# Fitting a Helical Minibinder to a Bacterial PH Domain-Containing Protein

A surface that mixes exposed hydrophobic side chains, charged groups and open loop backbone poses a problem of matching: a partner must cover the nonpolar atoms while compensating each polar group for the water it displaces. The site considered here, on a PH domain-containing protein from Lactobacillales, presented all three features to an 83-residue minibinder. All structures and outcomes below were computed rather than measured, and real binding may differ.

Target sequence: MKKNAELPDFSNVKLTSGDQMSDFCTEFGLGNGTSKKWTLKHFTLLADNLSDGEHAIFCFVGLHNYISASKHDGNFAYAITNKRILMAQQKLIGNNVQSIMVNQINDVTKKTGMLMGTLTIDTLKETFNVGVDKQTVDRISSSLNEIIYDLKNNNGTTITAASHATDEIRKYKELLDDGIITQEDFDTKKKELLGL

Starting binder sequence: DEEIEEILQMLRKLKEDYERKMKAGRKFKKAILAKLKADPGSKKQQAKLADLEEEMLAIKLIYQLSKSRFERELAKARARAAQ

The binder faced the target with two helices. Opposite them lay a hydrophobic stretch of the target from Gly113 to Met116, a loop containing Ser68 and Ala69, and a polar segment from Gly33 to Lys37. Each candidate was made from the best design at that point, called the reference, and compared with it. The starting binder was the first reference.

## 1. Glu55Asp

Predicted binding after Glu55Asp was far worse than that of the reference. Glu55, in the binder's second helix, had rested against target Gly113, Leu115 and Met116 while forming hydrogen bonds to the backbone of Met114, Leu115 and Met116. The aspartate candidate could not be placed reliably on the target.

Aspartate retains the charge of glutamate but is one methylene group shorter. Since hydrogen bonds depend closely on distance and direction, the carboxylate probably no longer reached the backbone amides. Glu55 was retained.

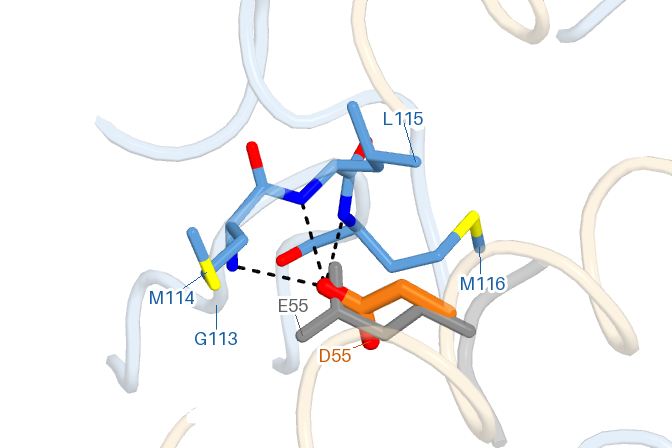
Binder substitution Glu55Asp is shown with the old side chain in gray, the new one in orange, and target Gly113, Met114, Leu115 and Met116 in blue. Here and below, any dashes link polar atoms that lie close in one sampled model; the text goes by what most predictions agree on, which may be fewer bonds.

## 2. Ile32Pro+Phe70His

The Ile32Pro+Phe70His candidate was predicted to bind less strongly than the reference. Ile32 in the binder's first helix had contacted target Met114, and Phe70 in the second had lain against target Ser35. No dependable arrangement of the new complex emerged.

Proline lacks the amide hydrogen that a helix needs and may have distorted the first helix, while histidine put a more polar ring at position 70. Their effects could not be separated, and neither was kept.

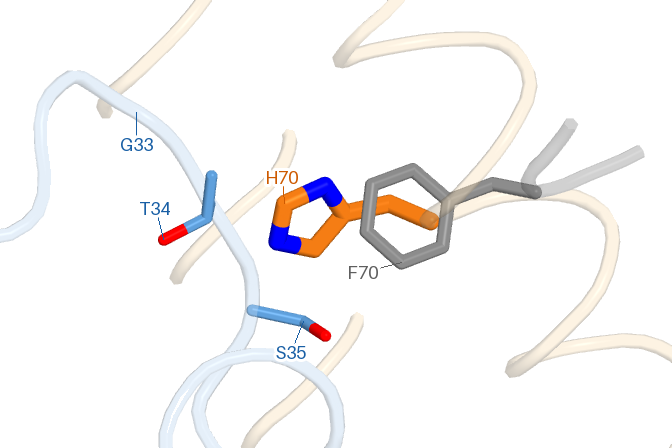
Binder substitution Phe70His is shown beside target Gly33, Thr34 and Ser35.

## 3. Asp51Gln

With Asp51Gln, the modelled binder appeared to hold the target more tightly. Asp51, in the binder's second helix, had only grazed target Met114, whereas glutamine settled against it. Binder Ile32 meanwhile lost its close contact with the same methionine.

Glutamine is longer than aspartate and uncharged, so it plausibly covered the hydrophobic side chain without the cost of stripping water from a carboxylate. It is also generally better suited to a helix. This candidate became the reference.

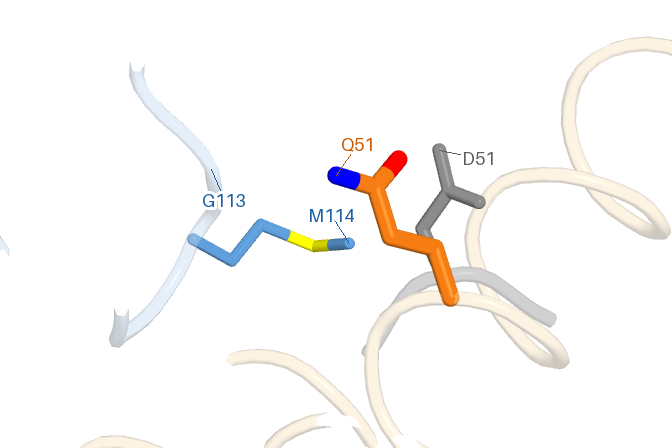
Binder substitution Asp51Gln is shown with target Gly113 and Met114.

## 4. Lys21Arg+Gln51Ile

The predictions indicated that Lys21Arg+Gln51Ile would severely compromise binding. In the reference, Lys21 of the binder's first helix formed a salt bridge with target Asp133, and binder Gln51 lay against target Met114. The candidate's position on the target was too uncertain for new contacts to be assigned.

Arginine preserves positive charge but changes its reach and geometry, and isoleucine branches close to the backbone where glutamine is slender. Either difference could have disturbed the fit. The reference kept Lys21 and Gln51.

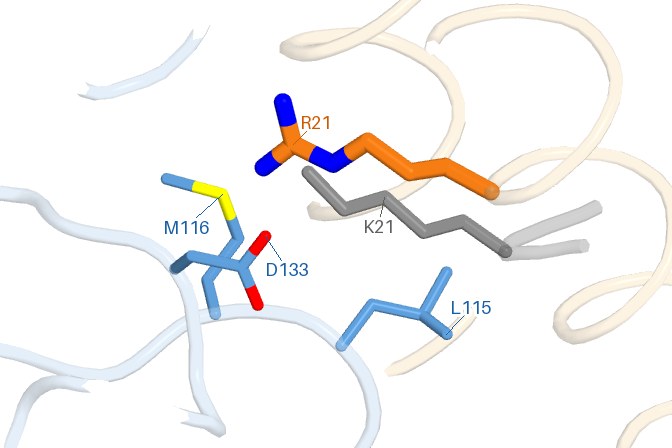
Binder substitution Lys21Arg is shown with target Leu115, Met116 and Asp133.

## 5. Met10Asp

With Met10Asp in place, the binder far outperformed the reference in predicted binding. Met10, in its first helix, had made no consistent contact with the target, while aspartate lightly touched target Ser35 and Lys36. Elsewhere, binder Ala58 and Leu61 moved against target Tyr66 and Ala69, respectively, and binder Glu55 lost its packing against target Leu115.

A carboxylate near Lys36 and the neighbouring Lys37 may have supplied electrostatic attraction, which does not require tight packing. The light contacts alone did not explain so large a gain. Asp10 was carried forward alongside Gln51.

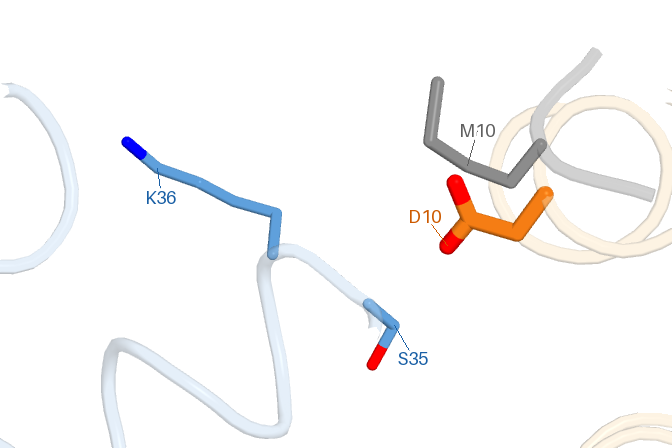
Binder substitution Met10Asp is shown next to target Ser35 and Lys36.

## 6. Phe70Thr+Glu73Asp

Computed binding after Phe70Thr+Glu73Asp was better than that of the reference. Both positions lay in the binder's second helix. Threonine only skimmed target Ser35, against which phenylalanine had rested, while aspartate made closer contact with target Lys37 than glutamate had. In the binder's first helix, Asp10 drew up to target Lys36, and Leu14 met target Thr34 and Ser35. The contacts that binder Ala58 and Leu61 had gained in the previous candidate were lost.

Removing a bulky ring and shortening an acidic side chain may have let this end of the binder sit closer to the target's lysines, although neither substitution could be credited alone. Both joined Asp10 and Gln51 in the new reference.

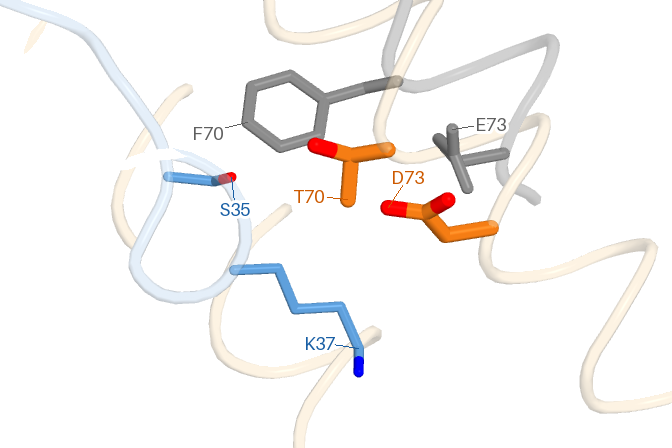
Binder substitutions Phe70Thr+Glu73Asp are shown with target Ser35 and Lys37.

## 7. Glu54Tyr

The Glu54Tyr candidate was expected to bind less strongly than the reference. Glu54, in the binder's second helix, had contacted target Ser68 and hydrogen bonded to the backbone of Ala69. Tyrosine lay against target Tyr66 and Ser68 and bonded instead to the backbone of Ile67 and Ser68. Binder Ile62 also lost contact with target Gly33.

The ring thus found new partners without improving the design. Its bulk may have shifted the helix, or the loop may have been better served by a carboxylate at Ala69. The substitution was set aside.

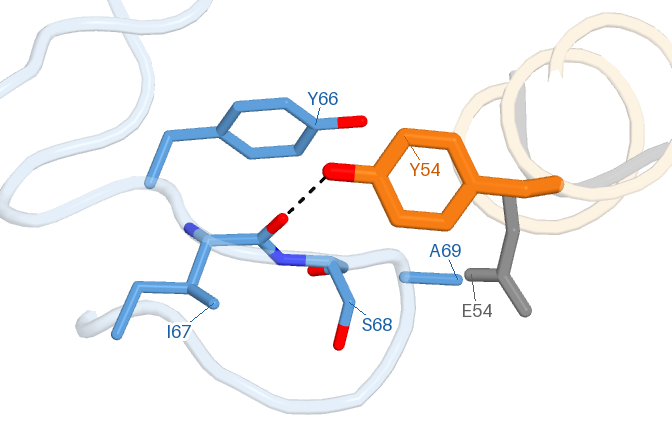
Binder substitution Glu54Tyr is shown with target Tyr66, Ile67, Ser68 and Ala69.

## 8. Leu57Ala

With Leu57Ala, the binder appeared in the prediction to bind just as tightly as the reference. Leu57, in its second helix, had leaned on target Ala69, and alanine scarcely reached that residue.

Shortening a side chain to alanine reveals how much its outer atoms contribute. Here they evidently added little, or alanine's strong preference for helices offset their loss. With no gain, Leu57 stayed.

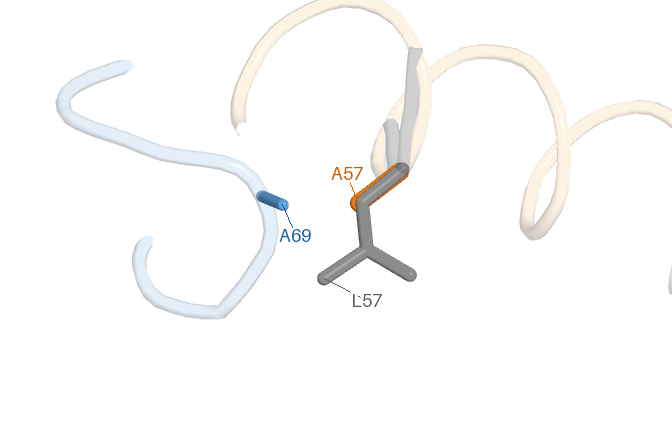
Binder substitution Leu57Ala is shown opposite target Ala69.

## 9. Glu54Asp

Glu54Asp was predicted to leave binding essentially untouched. The binder's aspartate preserved the contact with target Ser68 and the hydrogen bond to the backbone of Ala69, and it also fitted against Ala69. Binder Ala58 lost contact with target Met116.

The shortening that had been so costly at position 55 was therefore tolerated one residue away. Together with the tyrosine result, this suggested that position 54 suited an acid of either length able to reach the Ala69 backbone. The reference retained Glu54.

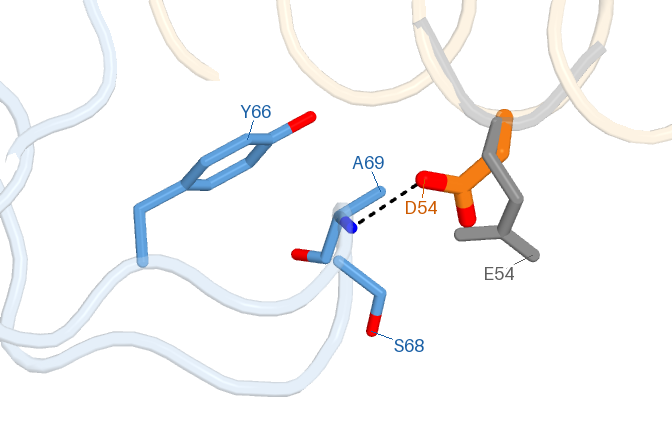
Binder substitution Glu54Asp is shown beside target Tyr66, Ser68 and Ala69.

## 10. Phe28Ile

With Phe28Ile in place, the binder matched the reference in computed binding. Phe28, in its first helix, had spanned target Met114 and Leu115, whereas isoleucine engaged only Met114. Binder Glu55 gained a hydrogen bond to the backbone of target Met116, and binder Leu61 closed on target Ala69.

An aromatic ring seemed unnecessary here, perhaps because isoleucine still offered a hydrophobic surface and adjustments elsewhere made up the difference. The substitution was not carried forward.

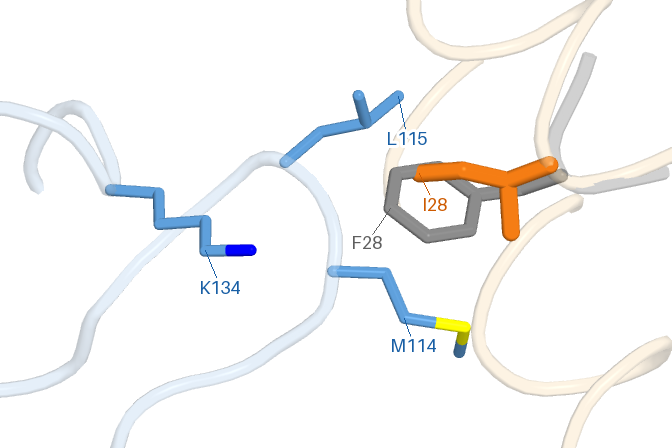
Binder substitution Phe28Ile is shown with target Met114, Leu115 and Lys134.

## 11. Ile7His

Modelled binding after Ile7His was on par with that of the reference. Ile7, in the binder's first helix, had made only glancing contact with target Lys37. Histidine sat more closely against that lysine, but the salt bridge from binder Glu3 to Lys37 disappeared.

One interaction with the lysine had apparently been exchanged for another of similar value. Ile7 remained in the reference.

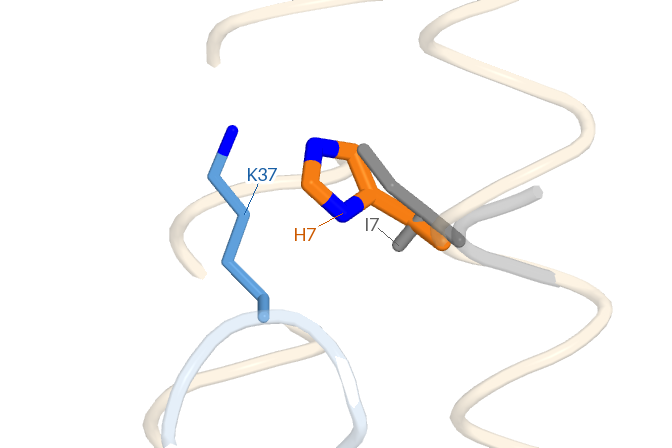
Binder substitution Ile7His is shown near target Lys37.

## 12. Asp17Ile+Leu52Glu

Asp17Ile+Leu52Glu was expected to impair binding greatly. Asp17, in the binder's first helix, had sat near the like charge of target Asp133, and Leu52 in the second had nestled against target Met114 and Leu115. The candidate yielded no trustworthy bound structure.

Removing Asp17 might in principle have relieved repulsion, whereas glutamate at position 52 introduced a charge facing hydrophobic side chains. The latter was the more plausible cause of the loss, but neither substitution was examined alone. Both were discarded.

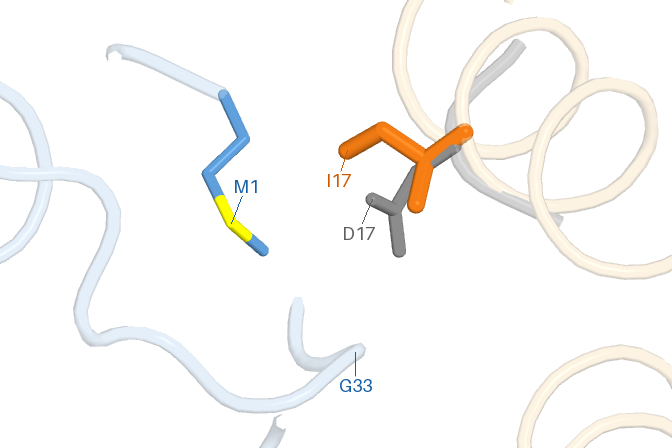
Binder substitution Asp17Ile is shown with target Met1 and Gly33, with the candidate superimposed on the reference's pose.

## 13. Ile32Tyr

With Ile32Tyr, the modelled binder seemed to hold the target about as tightly as before. Binder Ile32 only brushed target Met114 in the reference, and tyrosine made fuller contact. Binder Glu55 also gained a hydrogen bond to the backbone of target Met116, and binder Met56 met target Leu115.

These additions brought no evident benefit, possibly because binder Phe28, Gln51 and Leu52 already covered Met114. Position 32 tolerated a large ring, but the reference kept isoleucine.

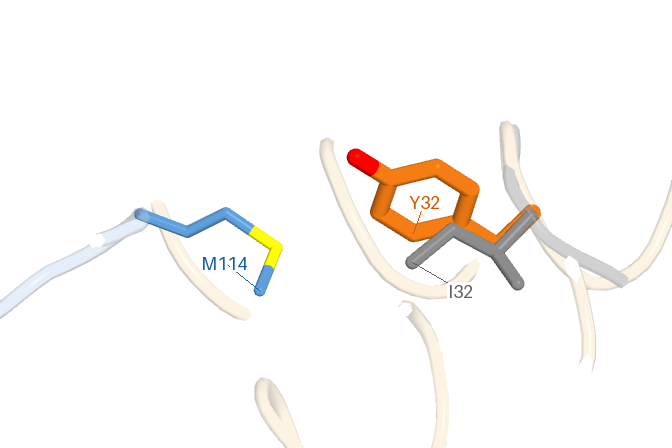
Binder substitution Ile32Tyr is shown alongside target Met114.

## 14. Arg69Ile

The Arg69Ile candidate was predicted to bind about as strongly as the reference. Arg69, in the binder's second helix, had just reached target Trp38, and isoleucine made no lasting contact with the target.

Arginine can interact favorably with the face of a tryptophan ring, but this encounter was probably too marginal to matter. The reference was unchanged.

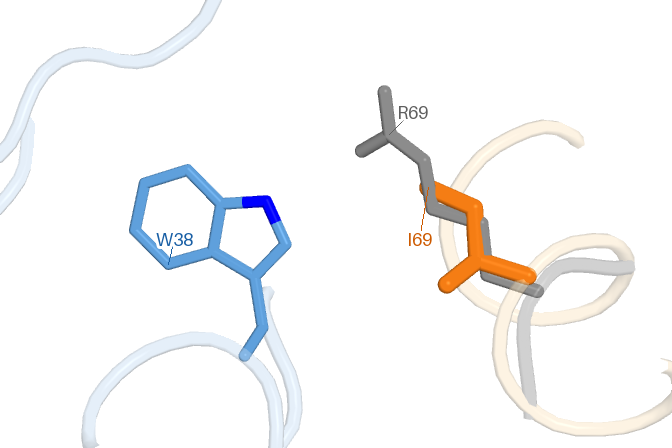
Binder substitution Arg69Ile is shown with target Trp38.

## 15. Leu61Tyr

With Leu61Tyr in place, the binder equalled the reference in predicted binding. Leu61, in its second helix, had been in slight contact with target Ala69. Tyrosine rested instead against target His72, while binder Leu57 lost its contact with Ala69.

The new contact between rings may have balanced that loss, or both may have been of little consequence, as Leu57Ala had suggested for the latter. Leu61 was retained.

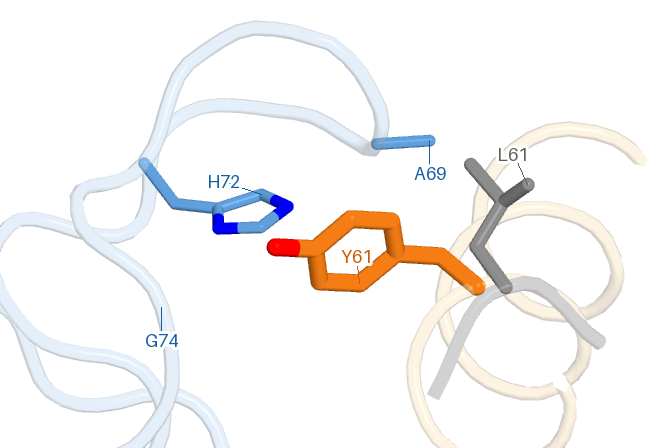
Binder substitution Leu61Tyr is shown with target Ala69, His72 and Gly74.

## The resulting design and the preferences of the site

The best design overall was candidate 6, which carried Met10Asp+Asp51Gln+Phe70Thr+Glu73Asp. Its predicted binding was far better than that of the starting binder, and its interface was modelled with confidence.

Final binder sequence: DEEIEEILQDLRKLKEDYERKMKAGRKFKKAILAKLKADPGSKKQQAKLAQLEEEMLAIKLIYQLSKSRTERDLAKARARAAQ

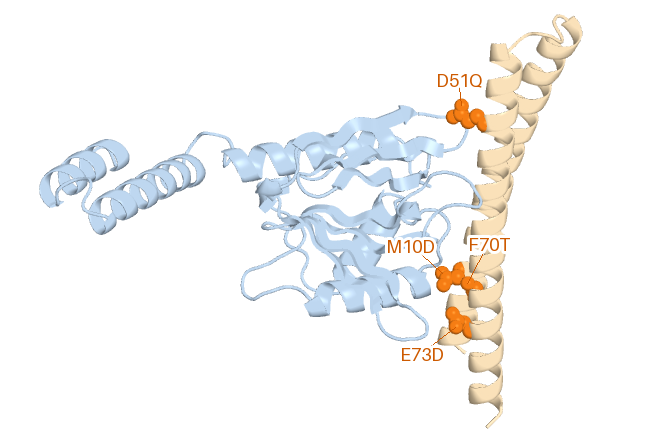
The whole final complex is shown with the target in pale blue, the binder in pale orange, and the side chains that differ from the start as orange spheres.

At the target's hydrophobic stretch, the predictions favored a glutamate at binder position 55, long enough to hydrogen bond to the backbone of Met114 and Leu115. Around it, binder Phe28, Leu52, Ala58 and Ile59 supplied nonpolar cover, and neutral glutamine was preferred to aspartate at position 51. Binder Lys21 paired with target Asp133, and either acid at binder position 54 served the backbone of target Ala69.

Near target Lys36 and Lys37, the predictions favored an acidic binder surface, most clearly aspartate at position 10. Binder Asp73 and the small Thr70 were favored as a pair. Binder Glu3 added a salt bridge to Lys37, while binder Leu14, Ile62 and Ser66 engaged the adjoining target loop.

The changes to avoid were shortening Glu55 and placing tyrosine at position 54. Paired substitutions gave less certain warnings against proline in the first helix, a charge at position 52, and altering Lys21 and Gln51 together. Binder positions 7, 28, 32, 57, 61 and 69 each accepted a replacement without predicted gain, suggesting that this site rewarded well-placed charge and backbone hydrogen bonds more than additional contact at its margins.